# Reading the interface between a minibinder and a DUF3703 protein

The binder covers a mostly helical surface on a bacterial DUF3703 domain-containing protein. Leucines, alanines and two tryptophans make up much of this surface, with several polar and charged residues alongside them. The binder itself has 82 residues and four helices.

Target sequence: MTRDLAQAVVAEEMTAFDLARAAGETANAWRALERAHIVSQPFLALHLASDWAMLRYALQENDIKEAWGQCLRLALAPVGAIFGRLPVGNTGRSNVSAFLPMPIPRDLLARMNGKR

Starting binder sequence: NNWEKLGSIATKIGKQLIKTAKLLEKLDKASDKKDKKKIKRQIKASLKIPADLFAEYIVTVAKIQGFSDSEMALIKKFIGMN

Predicted starting complex, target first:
């Protein structure tokens, strides 16, 4: 997966996030953020941007536990990138260990491999 | 240099996280509902790290990773810069 493709997928998921957030569809909003996080992980700047988006949304939703977890992820992400400890498929949510590999959704995996 | 800038920003974020951790400990020790609600508001406020600081952090990392001008413009749009 190239960085250009990751940026395109992240942009699509962030559009979906904005629509879901405006509609008050919290589950769909988090789904979009989680998908953006999965795609962004190989590219540290995109990874940090996805964590930042999650932090902002957690604060909007008054989810202090989620917001705290996102601040920790923002601070630790560069360390994980340097040591090669990026768990594939991790959603980025606080209820998931930052080190846990997770299955990538099949439609997202197809996009990461260049399929539309 | 961008590595020194990254270290400086990370230190500022870390100091803010220590402040939040102290508030979380205070929340654990609180028993009164009114006190807990006040502490939760203080925690939320402490987690609103200035957007400028996070934007600078993300842009600095993108420079280290060698993002092109077009890639940089996209990430700046994503994080709400410009």
């Amino acid at each position: 997966m190239t960085r250009d493709l990751a940026q395109a997928v992240v942009a699509e998921e962030m559009t979906a996030f904005d629509l879901a957030r405006a509609a008050g569809e919290t589950a769909n909003a988090w789904r979009a953020l989680e998908r953006a996080h999965i795609v962004s992980q190989p590219f540290l700047a995109l990874h940090l941007a996805s964590d930042w988006a999650m932090l902002r949304y957690a604060l909007q939703e008054n989810d202090i536990k989620e917001a705290w977890g996102q601040c920790l992820r923002l601070a630790l992400a560069p360390v994980g990138a340097i040591f090669g400890r990026l768990p594939v498929g991790n959603t980025g949510r606080s209820n998931v260990s930052a080190f846990l590999p997770m299955p990538i959704p099949r439609d997202l995996l197809a996009r990461m491999n260049g399929k539309r | 240099n961008n590595w020194e800038k990254l270290g400086s920003i990370a230190t500022k974020i870390g100091k803010q996280l220590i402040k939040t951790a102290k508030l979380l400990e205070k929340l654990d020790k609180a028993s009164d509902k009114k006190d807990k609600k006040k502490i939760k508001r203080q925690i939320k406020a402490s987690l609103k790290i200035p957007a400028d600081l996070f934007a600078e952090y993300i842009v600095t990392v993108a420079k280290i990773q060698g993002f092109s001008d077009s890639e940089m413009a996209l990430i700046k749009k994503f994080i709400g810069m410009n």

All structures and binding changes here are computed by a model, not measured. Each design puts one mutation into the template, the best design up to that point.

## The surface around target Ile64, Trp68 and Trp52

What does arginine do in place of the binder's Leu47? This helix 2 leucine rests against Leu59, Ala67, Trp68 and Cys71 of the target.

Prediction: Binding is weaker, and the model cannot place the binder reliably. The likely difficulty is burying a charge among nonpolar neighbors. The starting design remains the template.

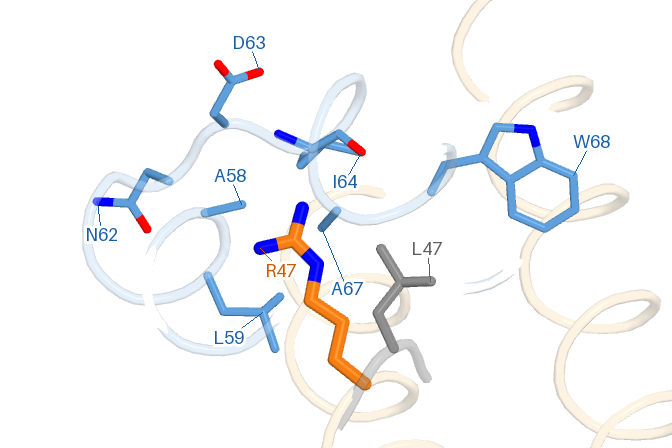
Arginine (orange) in place of Leu47 (gray), overlaid on the earlier pose, with target residues including Leu59, Ala67 and Trp68 in blue. Dashes in these pictures mark polar contacts in a single prediction; a bond that most other predictions lack is treated as absent in the text.

On binder helix 1, Leu24 touches only the target's Trp68. What happens with tryptophan in place of Leu24?

Prediction: The mutation is predicted to be beneficial. Trp24 keeps the Trp68 contact and also reaches target Ile64 and Lys65, while binder Leu47 picks up Ile64. The broad ring probably covers enough extra surface to outweigh a few contacts lost elsewhere. This design becomes the template.

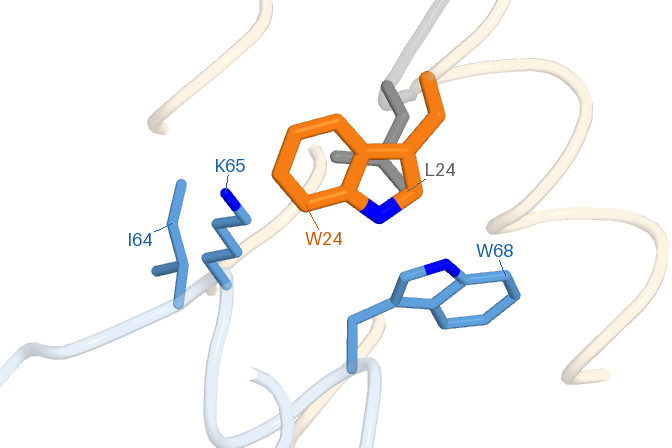
Tryptophan in place of Leu24, beside target Ile64, Lys65 and Trp68.

How does the binder fare with arginine in place of Lys40, a helix 2 residue that leans on target Ile64?

Prediction: The mutation is predicted to be neutral. Arginine meets Ile64 just as lysine does, presumably because both offer a long carbon stem below a positive tip. The template keeps lysine.

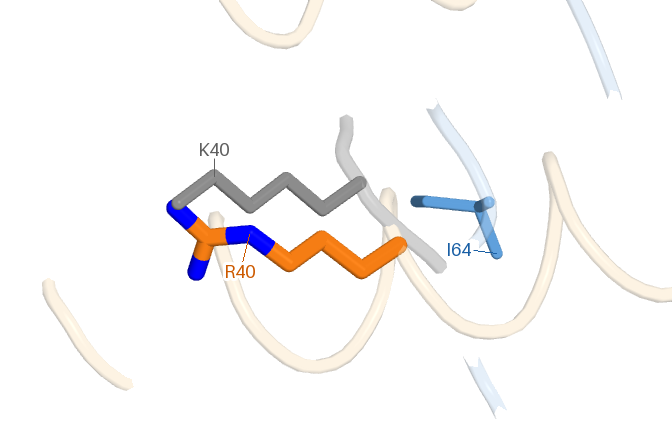
Arginine in place of Lys40, next to target Ile64.

Ile58, on binder helix 3, sits against the target's Leu48, Ala49 and Trp52. What follows from lysine in place of Ile58?

Prediction: Computed affinity is far lower, and no trustworthy bound arrangement emerges. Lysine would probably have to shed water here without finding an opposite charge in return. The template is unchanged.

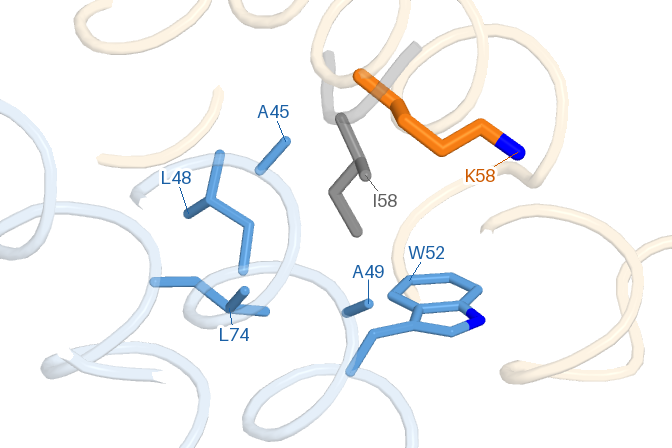
Lysine in place of Ile58, with target Leu48, Ala49 and Trp52.

What about isoleucine in place of the binder's Trp24, whose ring spans target Ile64, Lys65 and Trp68?

Prediction: The predicted effect is negative. Isoleucine touches only Trp68, as the original leucine does, and binder Leu47 loses Ile64. A nonpolar side chain apparently needs reach as well to make the most of this site, so Trp24 stays.

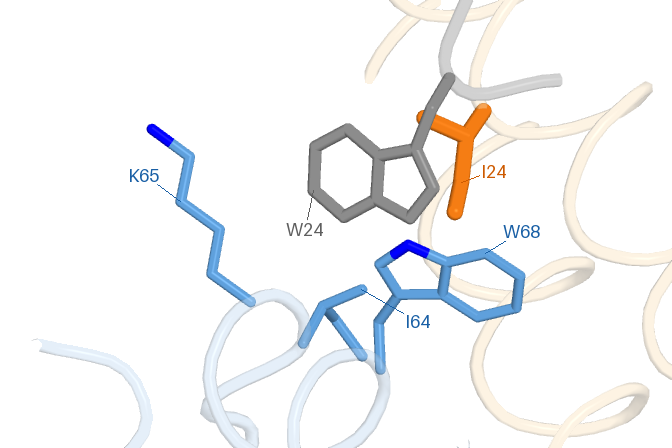
Isoleucine in place of Trp24, near target Ile64, Lys65 and Trp68.

And how does aspartate do in place of Trp24, facing those same three target residues?

Prediction: Modelled binding is much weaker, with the binder's placement left uncertain. Although target Lys65 offers an opposite charge, a short carboxylate side chain seems unable to replace the ring's broad packing. Trp24 stays again.

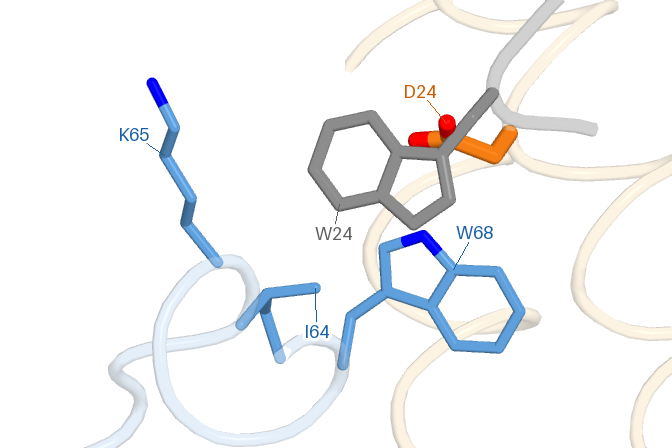
Aspartate in place of Trp24, with target Ile64, Lys65 and Trp68.

## The helices bearing target Arg3 and Ala45

In the template, Gln65 at the end of binder helix 3 hydrogen-bonds to the backbone of target Ala45. What is the effect of glutamate in place of Gln65?

Prediction: Predicted binding is far stronger. Glu65 hydrogen-bonds to the backbones of both Leu44 and Ala45, lies against Leu44, and makes a backbone hydrogen bond with target Arg3. Binder Gly66 and Glu71 gain backbone hydrogen bonds with target Arg3 and Gln7, respectively.

Glutamine makes similar contacts in the starting design, so charge may be the real difference. Leu44 and Ala45 begin a target helix, where free backbone NH groups and a partial positive charge generally suit a carboxylate. The template now carries Trp24 and Glu65.

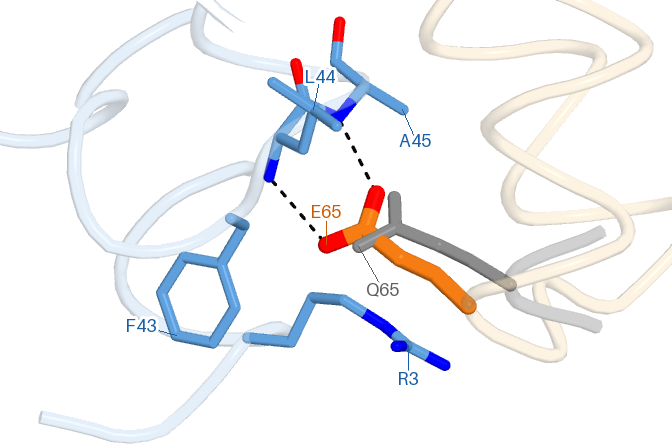
Glutamate in place of Gln65, with target Arg3, Phe43, Leu44 and Ala45.

What comes of threonine in place of Ile79, which extends from binder helix 4 to target Ala49 and Trp52?

Prediction: Expected affinity is lower. Threonine retains both contacts and adds a backbone hydrogen bond with target Arg56, so the contacts alone do not explain the decline. Its smaller, more polar side chain may bury less favorably. Ile79 is kept.

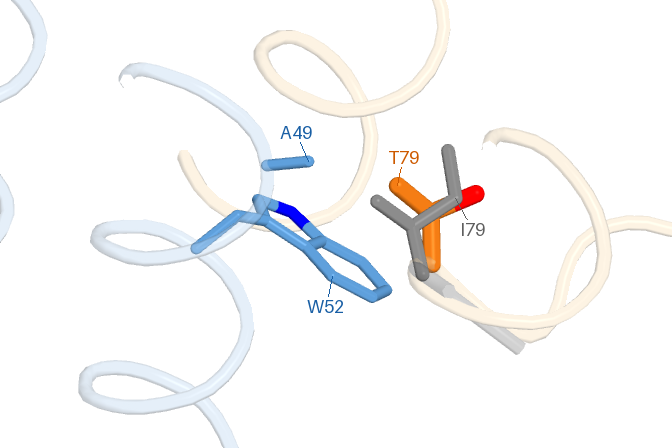
Threonine in place of Ile79, beside target Ala49 and Trp52.

Glu71, also on binder helix 4, forms a salt bridge with target Arg3 but lies near the like charge of Asp4. It also touches target Gln7 and shares a backbone hydrogen bond with it. Where does the balance fall with asparagine in place of Glu71?

Prediction: The mutation is predicted to be deleterious. Asparagine removes the repulsion and adds a hydrogen bond to Gln7, but the salt bridge disappears, as does binder Gly66's bond to Arg3. Engaging Arg3 appears to be worth more than avoiding Asp4, and Glu71 remains.

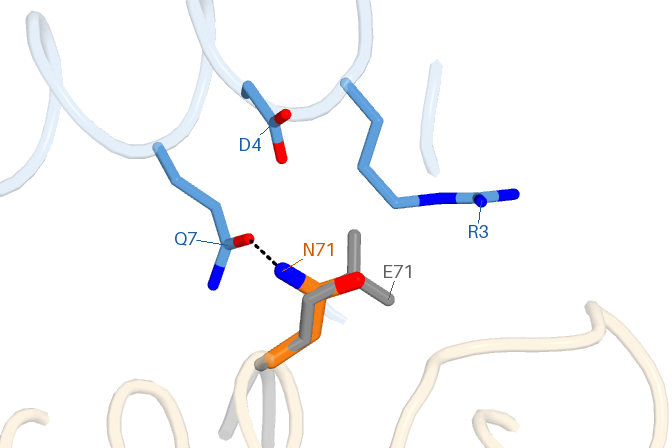
Asparagine in place of Glu71, with target Arg3, Asp4 and Gln7.

Back at binder Ile79, which contacts target Ala49 and Trp52, what does tryptophan do in its place?

Prediction: Computed binding is weaker. The ring leaves Trp52 and spreads over target Val10, Met14, Ala36, Ala49, Ser50 and Ala53. Some contacts appear elsewhere, but binder Tyr57, Gly66 and Glu71 each lose a hydrogen bond. Fitting the ring may shift the whole binder. The template retains isoleucine.

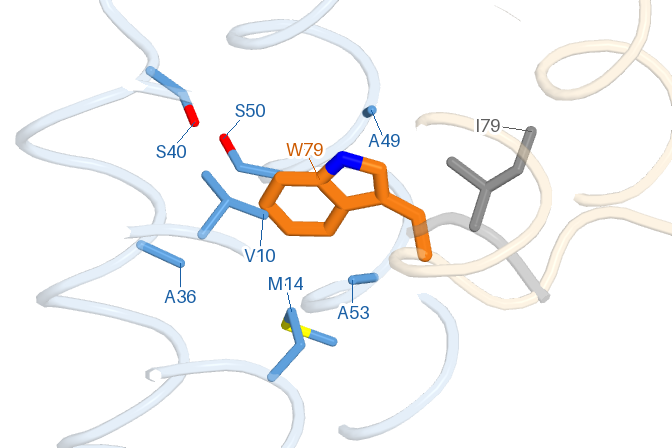
Tryptophan in place of Ile79, among target Val10, Met14, Ala36, Ala49, Ser50 and Ala53.

Phe67, in the loop between binder helices 3 and 4, lies on target Arg3, Ala45 and Leu46. How does glutamine fare in place of Phe67?

Prediction: The mutation is predicted to be severely damaging. Glutamine only grazes Arg3 and Ala45, and binder Phe54, Val61 and Gly66 each lose a contact, against a couple of gains elsewhere. The phenyl ring probably anchors the loop and helps seat helix 3, and it stays in the template.

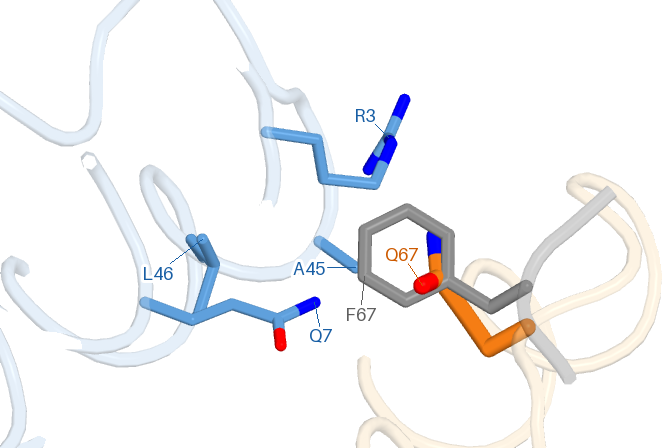
Glutamine in place of Phe67, with target Arg3, Gln7, Ala45 and Leu46.

## The two ends of the interface

What happens with lysine in place of Thr20, which touches target Trp68 from binder helix 1?

Prediction: Modelled affinity is lower. Lysine makes no lasting contact with the target. A positive charge can interact well with an aromatic ring, but here the compact threonine seems better positioned than a long, flexible chain. Thr20 is retained.

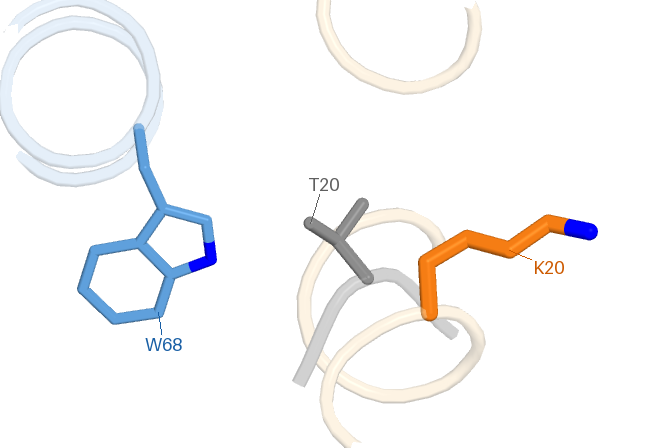
Lysine in place of Thr20, near target Trp68.

At the other end, binder Glu65 hydrogen-bonds to the backbones of target Leu44 and Ala45 and has a backbone bond with Arg3. What does asparagine do in place of Glu65?

Prediction: The predicted effect is strongly negative, and the model settles on no dependable complex. Being both shorter and uncharged, asparagine plausibly lacks the reach and the attraction needed to cap the target helix. Glu65 stays.

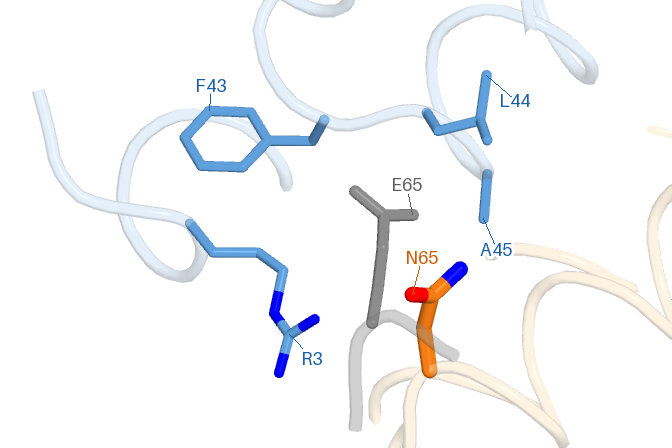
Asparagine in place of Glu65, with target Arg3, Phe43, Leu44 and Ala45.

## The patch between target Leu59 and Cys71

Binder Leu47 now touches target Ala67, Trp68 and Cys71. What is the result of tryptophan in place of Leu47?

Prediction: Predicted binding is far weaker. The ring contacts target Leu55, Leu59 and Cys71. Despite some gains elsewhere, binder Thr20 loses Trp68, and binder Lys40 and Lys44 lose Ile64. This suggests a side chain too bulky to fit without displacing its neighbors. The template is unchanged.

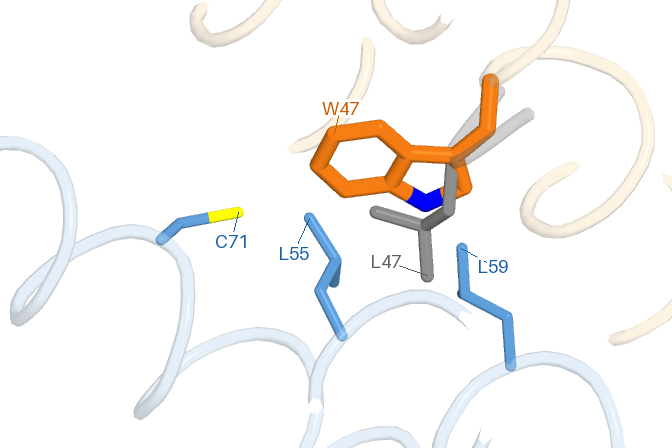
Tryptophan in place of Leu47, with the earlier binder overlaid on the new pose beside target Leu55, Leu59 and Cys71.

What about phenylalanine in place of Leu47, against the same Ala67, Trp68 and Cys71?

Prediction: Computed affinity is lower than the template's. Phenylalanine keeps all three contacts and adds target Leu59 and Ile64, yet binder Tyr57, Gly66 and Glu71 lose hydrogen bonds. Taken with arginine and tryptophan, this suggests a site suited to a nonpolar side chain of moderate size. Leu47 remains.

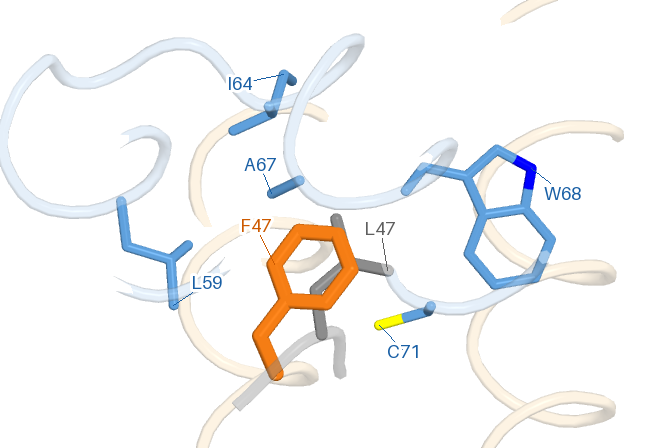
Phenylalanine in place of Leu47, among target Leu59, Ile64, Ala67, Trp68 and Cys71.

In the adjoining binder loop, Lys48 only brushes target Leu59. How does leucine do in place of Lys48?

Prediction: The mutation is predicted to be deleterious. Both the new leucine and binder Leu47 settle against Leu59, while distant Glu71 loses its backbone bond with target Gln7. These contacts offer no clear explanation. The template keeps Lys48.

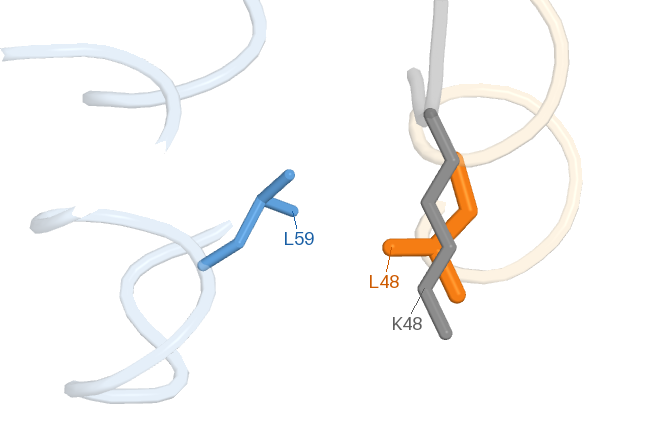
Leucine in place of Lys48, next to target Leu59.

## The center, around target Leu48

Tyr57 on binder helix 3 rests on target Leu48 and Pro78 and hydrogen-bonds to the backbone of target Leu74. What follows from phenylalanine in place of Tyr57?

Prediction: Expected binding is much weaker. The ring still meets Leu48 and Pro78, but the hydrogen bond goes with the hydroxyl. Contacts also shift elsewhere, with losses at binder Glu65, Gly66 and Glu71. The hydroxyl probably helps hold the binder in register, and Tyr57 is kept.

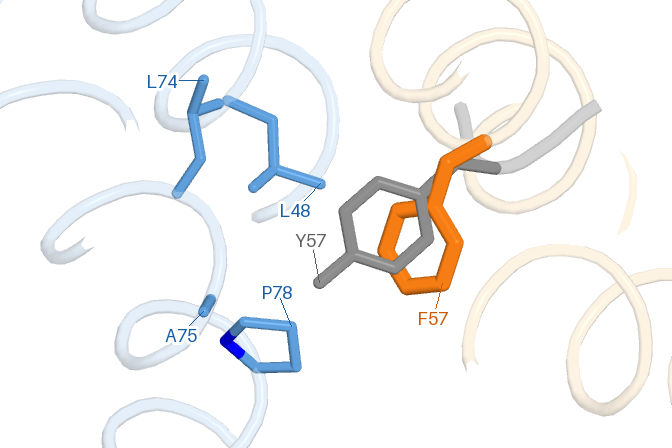
Phenylalanine in place of Tyr57, with target Leu48, Leu74, Ala75 and Pro78.

In the current template, binder Ile58 touches target Ala45 and Ala49. What happens with phenylalanine in place of Ile58?

Prediction: The mutation is predicted to be advantageous. Phe58 contacts only Ala45. Binder Phe78 trades target Ala49 and Ser50 for Ala11, and the binder's own Leu74 loses target Gln7. The contacts do not account for the gain, though the ring may change how helix 4 sits. This design becomes the template.

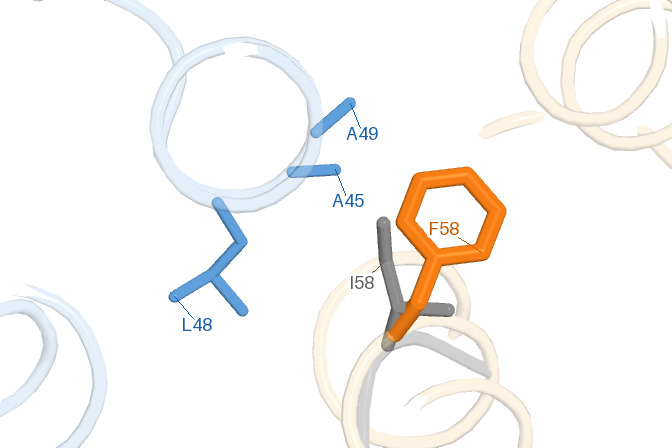
Phenylalanine in place of Ile58, with target Ala45, Leu48 and Ala49.

## The interface as a whole

The best design overall has tryptophan in place of Leu24, phenylalanine in place of Ile58 and glutamate in place of Gln65. Its predicted binding is far stronger than the starting design's, and its interface is modelled with confidence.

Final binder sequence: NNWEKLGSIATKIGKQLIKTAKLWEKLDKASDKKDKKKIKRQIKASLKIPADLFAEYFVTVAKIEGFSDSEMALIKKFIGMN

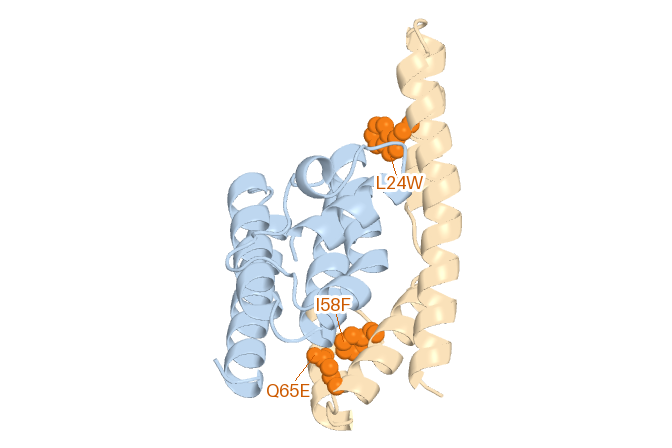
The final complex, with the target pale blue, the binder pale orange and the side chains that differ from the start as orange spheres.

What does this target want from a binder? Around target Ile64 and Trp68, the predictions favor a broad aromatic ring at binder position 24, a medium-sized leucine at 47, and threonine over lysine at 20. Position 40 accepts lysine or arginine, while 48 does better with lysine than leucine. Along the target helix running from Leu44, they favor nonpolar side chains: phenylalanine at binder positions 58 and 67, and isoleucine at 79.

They also favor three well-placed polar groups on the binder. Glu65 caps the target helix at Leu44 and Ala45, the Tyr57 hydroxyl reaches the backbone of target Leu74, and Glu71 pairs with target Arg3.

The predictions argue against removing those groups, against charged or polar replacements at nonpolar positions 24, 47, 58, 67 and 79, and against large rings at 47 and 79, where extra local contact can come at a cost elsewhere in the interface.